Side-chain swaps in a minibinder against an archaeal MazG domain protein

The target is the NTP pyrophosphohydrolase MazG putative catalytic core domain-containing protein from a Candidatus Bathyarchaeota archaeon.

Target sequence: MNDEDIERIAELVAEKLYQKAQRNIDDNSFKIPKEDQEQMLLAELARLMTLLSSYLEREEYDKCAILQNKIKIIENKINKL

Starting binder sequence: LLRAIVRAILRIMRNNPNAPLEMYMIFYMILSLIASLVPDDDEEGIEEVAEAREEVLERAIEVGIEEDLDEEERRRRRRRRRSQ

The predicted pose of the binder on its target:
Amino acid sequence: MNDEDIERIAELVAEKLYQKAQRNIDDNSFKIPKEDQEQMLLAELARLMTLLSSYLEREEYDKCAILQNKIKIIENKINKL
Amino acid sequence: LLRAIVRAILRIMRNNPNAPLEMYMIFYMILSLIASLVPDDDEEGIEEVAEAREEVLERAIEVGIEEDLDEEERRRRRRRRRSQ
Repeated sequence: MNDEDIERIAELVAEKLYQKAQRNIDDNSFKIPKEDQEQMLLAELARLMTLLSSYLEREEYDKCAILQNKIKIIENKINKL
Repeated sequence: LLRAIVRAILRIMRNNPNAPLEMYMIFYMILSLIASLVPDDDEEGIEEVAEAREEVLERAIEVGIEEDLDEEERRRRRRRRRSQ
């Protein structure tokens, strides 16, 4: 199986997954557990805090302000779970 | 094959920027499943899937943040009307 065949199969799989996900959303049959939502939000929070530390070290304070707002919003979402 | 599927998923998600929050959350879970299937000795595959998960998660949070900000703005406008 060559690279072109692999890419064609991958595209077909991704398209089918997207169509199936859209159908589940339209039917209101998919529900994401709160534990999974919390895990997703905690992972992004950790990433943003690492990025914030990098921007602080490079003295990019305008970007730090943007990240601090995003971090605050994510913390609020986690608390409302 | 798994890495090709990950790349195809990213292309589809990028081509559908108006997708609902639930779509991004579903695909984050799909990428997490794919990550569990990547062989432990395939360091490039592990990194590629991790980067894809981060991109999808960032988009999901951006969409959710935009919805929260729009709702908060509507609340502030209602409070100003009441105080007049």

All structures here are computed rather than measured, as is every verdict on whether a swap strengthens, weakens or preserves binding.

The first design swaps Ala4 to Tyr in the binder's first helix. Assessed against the target, it shows essentially no change in predicted affinity from the parent sequence, meaning the best design so far. Alanine only grazes the target's Ile6, Glu7 and Ala10, whereas tyrosine rests on Ile6 and Glu7 and hydrogen bonds to the target's Asp3. Meanwhile, the binder's Arg7 loses its salt bridge to Glu7, so gain and loss may cancel. Ala4 stays.

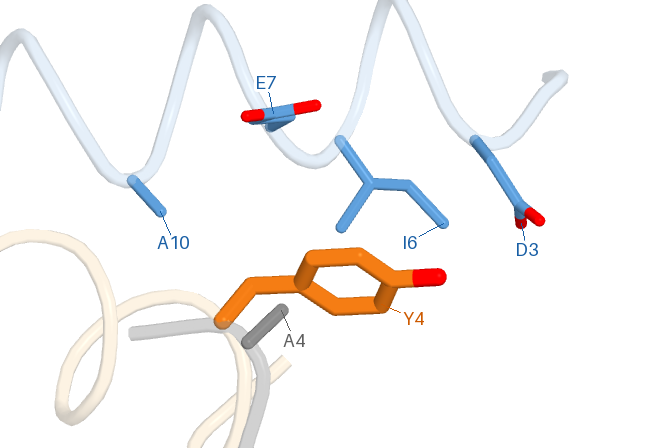
Ala4 to Tyr, with the old binder laid onto the new pose, showing the old side chain in gray, the new one in orange and the target's Asp3, Ile6, Glu7 and Ala10 in blue. In every panel, a dashed line is a polar contact in that particular model; the text goes by what most predictions agree on, which may be fewer bonds.

Next, Gly64 in the binder's third helix is swapped to Leu. In silico, affinity improves over the parent sequence. Glycine has no side chain and hardly reaches the target's Lys77, while leucine settles against the target's Gln37, Leu41 and Lys77. It probably fills an empty space with nonpolar surface, and it also suits a helix better than flexible glycine does. A few contacts shift elsewhere, with the binder's Glu22 meeting the target's Ile32 as the binder's Met29 leaves it. Leu64 is carried forward.

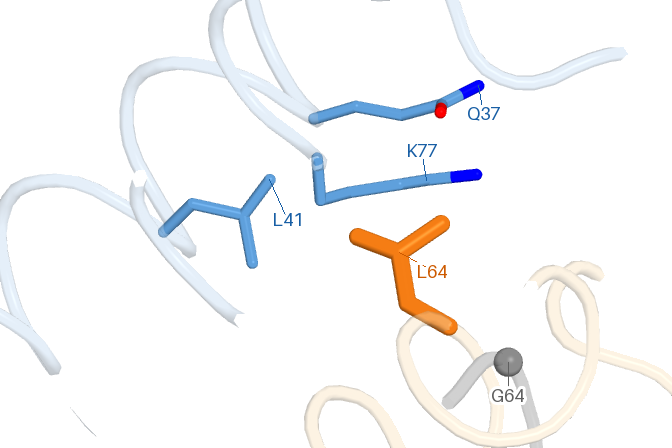
Gly64 to Leu, shown with the target's Gln37, Leu41 and Lys77.

In the same helix, the following design swaps Leu57 to Tyr. Of the parent sequence and this variant, the better predicted binder is the variant. Both side chains lie against the target's Met40, although an aromatic ring offers methionine a broader face. The other differences appear elsewhere: the binder's Ile61 also reaches Met40, its Glu22 meets the target's Lys31, and its Glu67 forms a salt bridge with the target's Lys77. Tyrosine may therefore help the binder seat more closely as a whole. Tyr57 is kept.

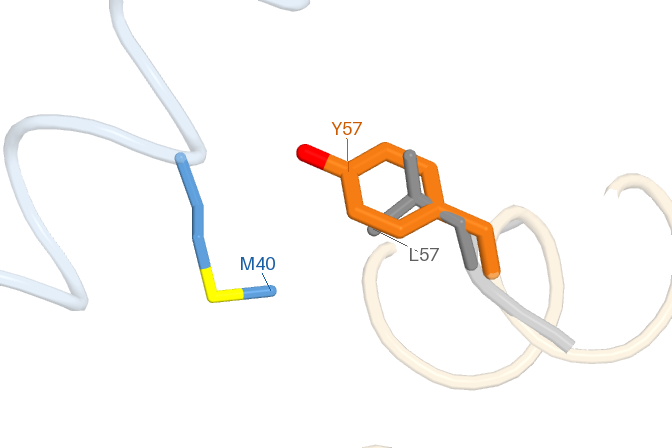
Leu57 to Tyr, shown with the target's Met40.

Near the start of the binder's second helix, Glu22 is swapped to Phe. On prediction, this design may well bind far less tightly than the parent sequence. The glutamate lies along the target's Ile25, Phe30, Lys31 and Ile32 and forms a salt bridge with Lys31. Those largely nonpolar neighbors might seem to invite a ring, but phenylalanine is bulkier and cannot pair with a charge. No reliable bound arrangement emerges for the variant, so the cause remains an inference. Glu22 stays.

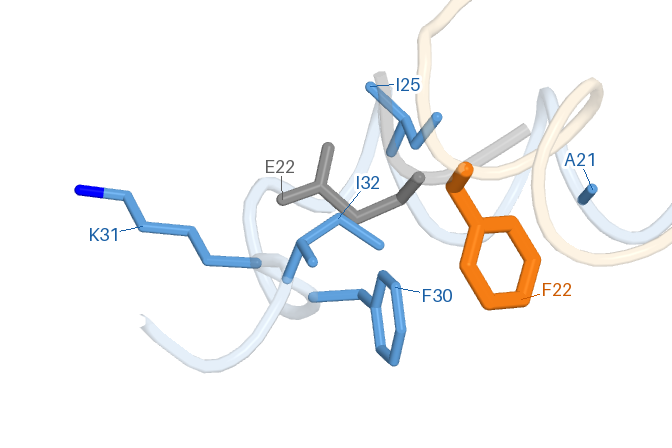
Glu22 to Phe, shown with the target's Ala21, Ile25, Phe30, Lys31 and Ile32.

Swapping Glu58 to Arg reverses a charge on the binder's third helix. The computed result is a gain in affinity. Glu58 pairs with the target's Arg47 in the starting design, but has no lasting partner in the current parent sequence. Arginine forms a salt bridge with the target's Glu44. It also brings its positive charge close to Arg47, a repulsion that the new pairing apparently outweighs. Arg58 joins the parent sequence.

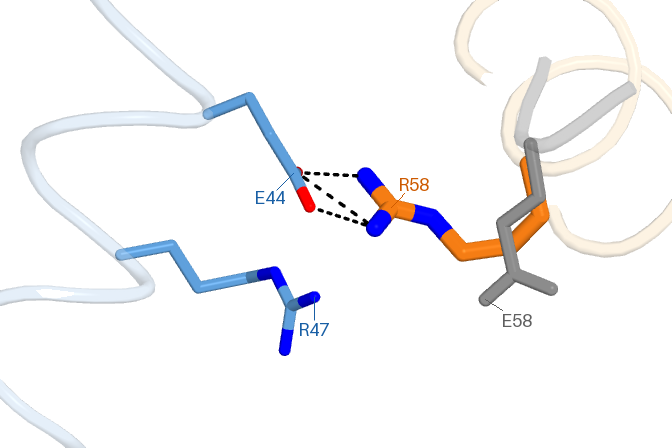
Glu58 to Arg, shown with the target's Glu44 and Arg47.

Another design swaps the binder's Leu64 back to Gly. Modelled affinity falls far below that of the parent sequence. The backbone hydrogen bond to the target's Lys77 survives, but the leucine's packing against the target's Gln37, Met40 and Leu41 disappears. The binder's Leu21 also lets go of the target's Ile32 and Gln37, and new contacts from the binder's Tyr57 do not make up the difference. Together with the earlier forward swap, this suggests that the side chain at position 64 is a major anchor. Leu64 is retained.

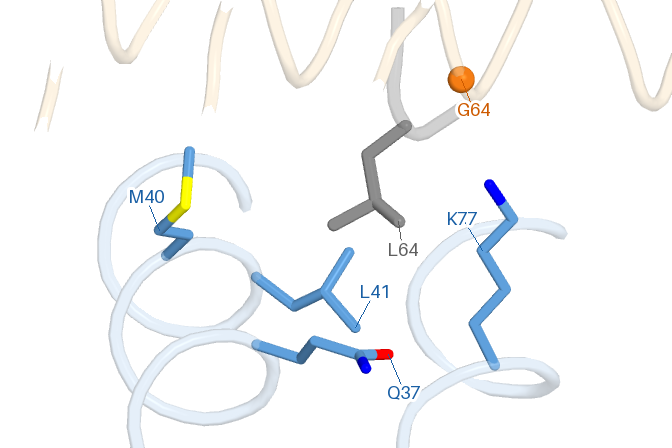
Leu64 to Gly, shown with the target's Gln37, Met40, Leu41 and Lys77.

The next design combines Arg7 to Asn in the binder's first helix with Met23 to Tyr and Met29 to Phe in its second. Between this design and the parent sequence, the prediction favors the parent by a wide margin. Asparagine gives up the salt bridge to the target's Glu7. Tyrosine keeps methionine's contacts with the target's Tyr18, Gln22 and Ile25 but misses Ala21, while Phe29 meets the target's Phe30 much as Met29 does. Around the target's Tyr18, the binder's Asn16 gains a hydrogen bond and its Met13 loses contact. Lost charge pairing and stiffer side chains could both contribute, but no single swap can be blamed. None is kept.

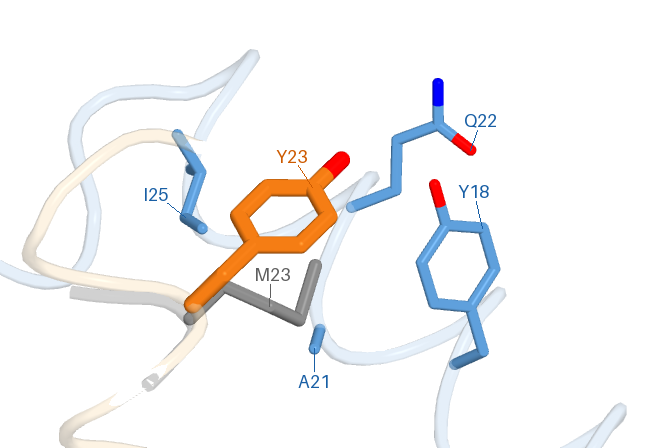
Met23 to Tyr, shown with the target's Tyr18, Ala21, Gln22 and Ile25.

Ala4 to Leu and Ala8 to Gly, in the binder's first helix, come together with Asn16 to Thr in the loop after it. This design is expected to bind far less tightly than the parent sequence. In the parent, Ala4 just brushes the target, Ala8 sits against the target's Ala10, and Asn16 rests on the target's Tyr18. The variant yields no trustworthy placement, so there are no new contacts to compare. Glycine could loosen the helix and remove a close fit, but its effect cannot be separated from those of the other swaps. The parent sequence stands.

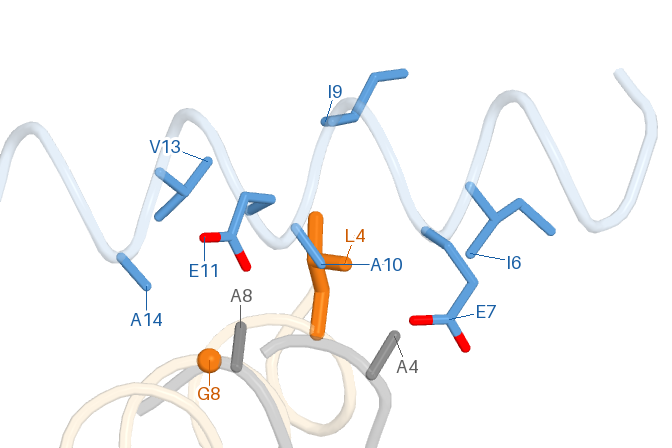
Ala4 to Leu and Ala8 to Gly, with the variant laid onto the earlier design's pose beside target residues including Ile6, Glu7, Ala10 and Glu11.

A further combination swaps Met13 to Leu in the binder's first helix, Ile65 to Leu in its third, and Asp70 to Pro in a loop beyond. Predicted affinity rises. Leu13 rests on the target's Tyr18 as methionine does, and position 70 makes no persistent contact with either side chain. The clearest change is at position 65, where isoleucine touches only the target's Ile74, while leucine reaches Leu41, Ile73, Ile74 and Lys77. Branching farther from the backbone may let leucine cover this largely nonpolar patch better, though the credit belongs to the combination. All three swaps are carried forward.

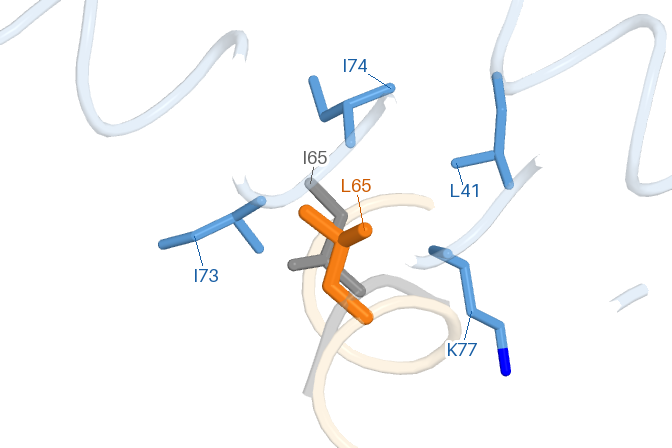
Ile65 to Leu, shown with the target's Leu41, Ile73, Ile74 and Lys77.

In the loop between the binder's second and third helices, Asp40 is swapped to Pro. In silico, affinity is on par with the parent sequence. Neither residue has a steady contact with the target. Proline removes a charge and restricts the backbone, but this far from the interface that seems to matter little. Asp40 stays.

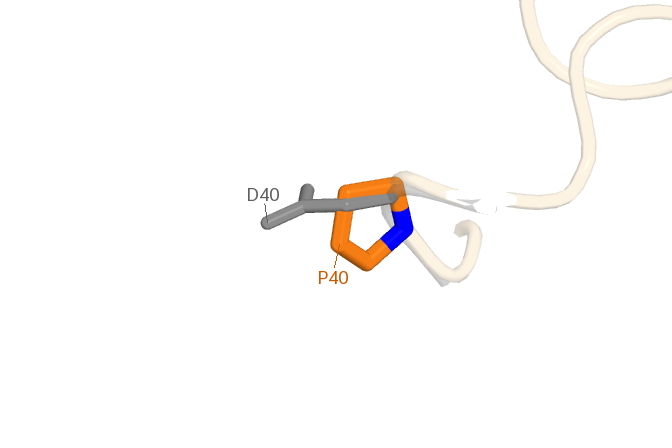
Asp40 to Pro, with no target residue near enough to be drawn.

The following design brings together Arg7 to Tyr and Arg11 to His in the binder's first helix, and Ile26 to Phe in its second. Of the two sequences, the parent is by far the better predicted binder. The arginines' salt bridges to the target's Glu7 and Glu11 vanish, leaving Tyr7 against the target's Ile6 and His11 skimming its Ala14. Phe26 still touches the target's Ala21 but loses isoleucine's contacts with Ile25 and Phe30. The binder's Ile5, Ile12 and Pro20 each lose some packing too. Both charge pairing and shape fit appear to suffer, in unknown proportion, and the swaps are dropped.

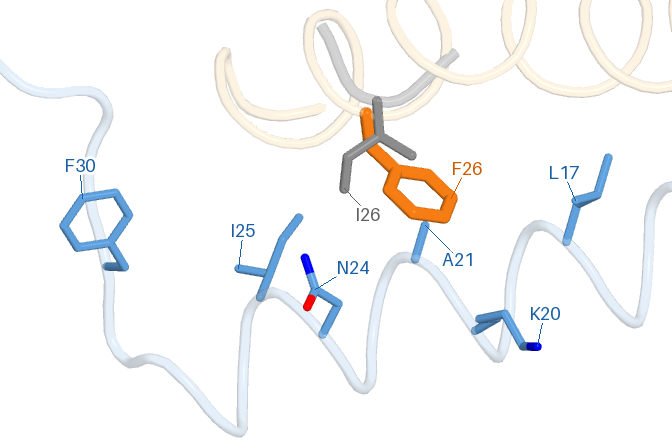
Ile26 to Phe, shown with target residues including Leu17, Ala21, Ile25 and Phe30.

In the loop joining the binder's first two helices, Asn18 is swapped to Asp. This design is predicted to bind about as tightly as the parent sequence. The two side chains are nearly the same shape and neither engages the target, so the added negative charge probably has little to attract or repel there. Asn18 remains.

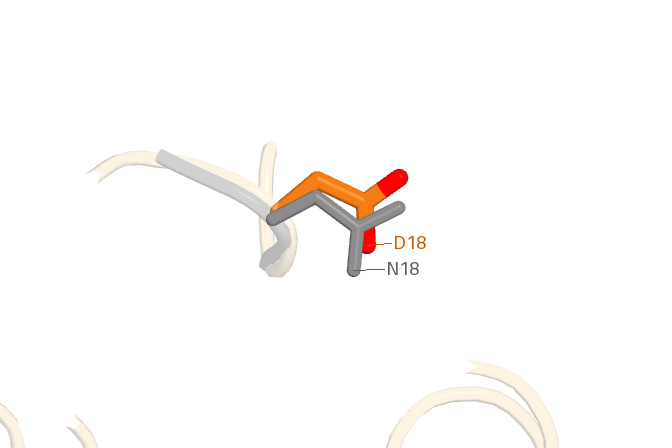
Asn18 to Asp, with no target residue close enough to appear.

Back in the binder's first helix, Ala4 is swapped to Asn. The calculation shows no appreciable change in affinity. Where alanine makes only glancing contact, asparagine leans on the target's Ile6 and hydrogen bonds to its Glu7. However, the binder's Arg7 loses its salt bridge to that glutamate, and the binder's Ala8 comes away from the target's Ala10. As with tyrosine here, new contacts seem to replace existing ones without adding to them. Ala4 is kept.

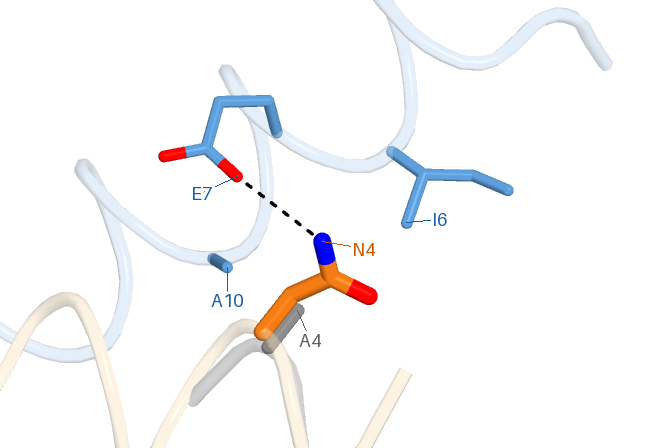
Ala4 to Asn, shown with the target's Ile6, Glu7 and Ala10.

The next design swaps Ile30 to Pro within the binder's second helix. Computed affinity declines relative to the parent sequence. Isoleucine lies against the target's Leu17, and proline does not keep that contact. Proline also lacks the backbone amide hydrogen that a helix relies on. A resulting distortion could explain why the binder's Met29 loses the target's Phe30 and the binder's Ile5 loses the target's Val13. Ile30 stays.

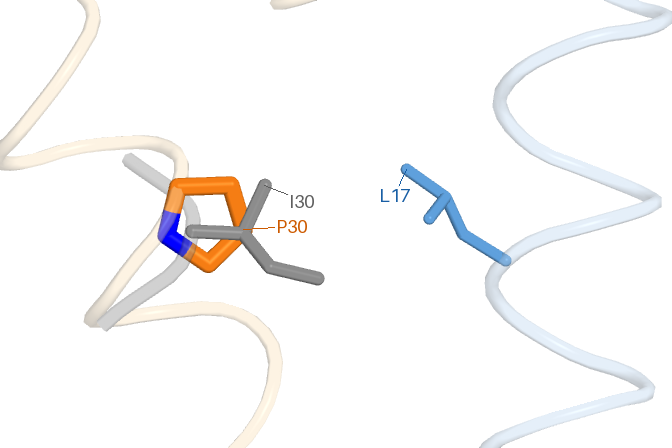
Ile30 to Pro, shown with the target's Leu17.

On the binder's third helix, Tyr57 is swapped back to Leu. Of the parent sequence and this variant, the parent is expected to bind better. Tyrosine sits firmly on the target's Met40, which leucine now only brushes. The binder's Ile61 also loses Met40, and its Glu22 loses a hydrogen bond to the backbone of the target's Ile32. Swaps in both directions thus suggest that the ring supports contacts beyond its own. Tyr57 is retained.

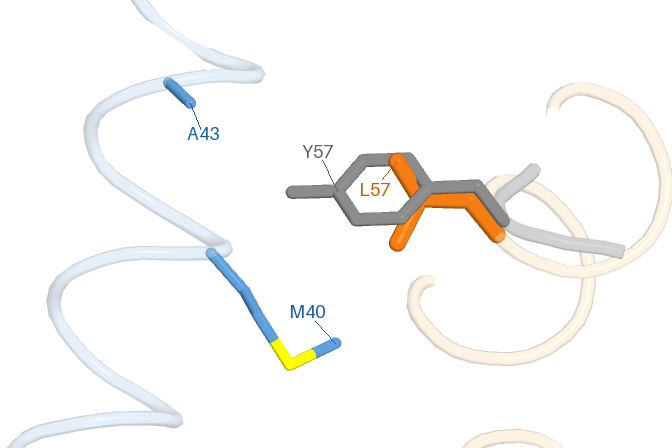
Tyr57 to Leu, shown with the target's Met40 and Ala43.

One turn along that helix, Ile61 is swapped to Phe. By prediction, this design may well bind less tightly than the parent sequence. Isoleucine fits against the target's Met40 and Glu44. Phenylalanine keeps Glu44 and trades Met40 for the target's Leu41 and Ile74, while the binder's Leu64 picks up Met40. These contacts do not by themselves explain the decline, though the ring may be too bulky to sit comfortably. Ile61 stays.

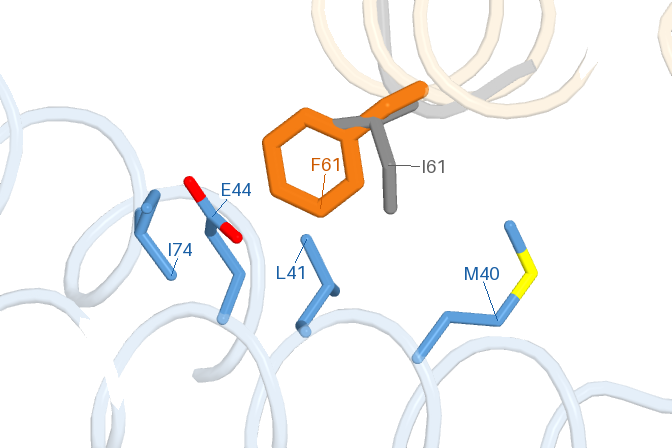
Ile61 to Phe, shown with the target's Met40, Leu41, Glu44 and Ile74.

At the same binder position, another design swaps Ile61 to Ser. The result is a large loss in predicted affinity. Small, polar serine scarcely reaches the target's Met40 and Glu44. The binder's Arg58 loses its salt bridge to Glu44, and its Glu22 loses contact with the target's Lys31 and the hydrogen bond to Ile32, although the binder's Leu21 gains Met40. Considered alongside phenylalanine, this points to a site that suits a medium-sized nonpolar side chain. Ile61 is again retained.

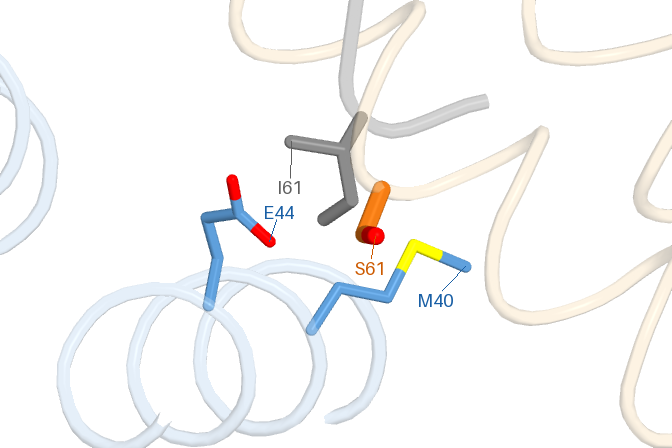
Ile61 to Ser, shown with the target's Met40 and Glu44.

Also on the binder's third helix, Arg58 is swapped to Trp. In silico, affinity drops relative to the parent sequence. Tryptophan removes the like-charge approach to the target's Arg47, but it gives up the salt bridge to the target's Glu44 and only grazes that residue. Since arginine outperforms both glutamate and tryptophan, pairing with Glu44 is the likely advantage. Arg58 stays.

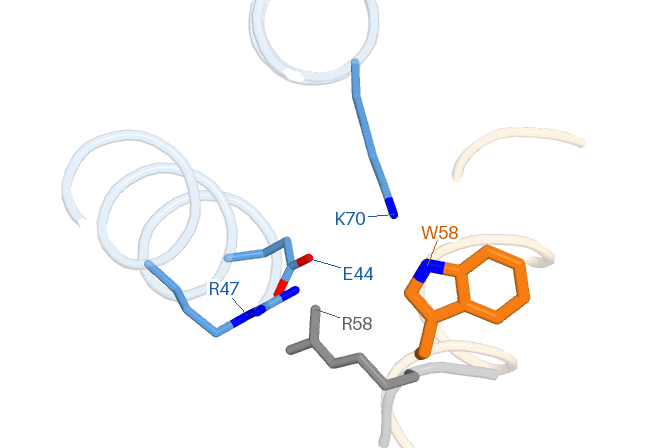
Arg58 to Trp, shown with the target's Glu44, Arg47 and Lys70.

The best design overall carries Met13 to Leu, Leu57 to Tyr, Glu58 to Arg, Gly64 to Leu, Ile65 to Leu and Asp70 to Pro. It is predicted to bind far better than the starting design, with a confidently modelled interface.

Final binder sequence: LLRAIVRAILRILRNNPNAPLEMYMIFYMILSLIASLVPDDDEEGIEEVAEAREEVYRRAIEVLLEEDLPEEERRRRRRRRRSQ

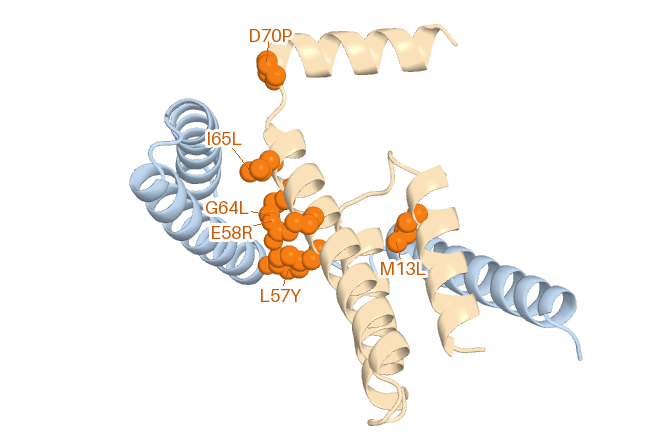
The whole final complex, with the target in pale blue, the binder in pale orange and the side chains that differ from the start as orange spheres.

Against this target, the predictions favor a third helix that closely covers the target's Met40, Leu41 and their neighbors. The best-supported binder choices are an aromatic tyrosine at 57, a medium-sized nonpolar isoleucine at 61, leucine at 64 and a positive arginine at 58 to pair with the target's Glu44. Leu65 extends the packing to the target's Ile73 and Ile74, although it is tested only in combination, and Glu67 pairs with the target's Lys77.

On the second helix, the predictions favor keeping Glu22 beside the target's Lys31 and Ile32, and Ile30 against the target's Leu17. On less direct evidence, they also favor the binder's Met23 and Ile26 around the target's Ala21 and Ile25, and the first helix's Arg7 and Arg11 facing the target's Glu7 and Glu11, with Ala8 left in place.

The modelled outcomes argue against glycine at binder position 64, serine at 61, proline at 30, and rings at 22, 58 or 61. The single swaps tried at position 4 and at loop positions 18 and 40 make little predicted difference.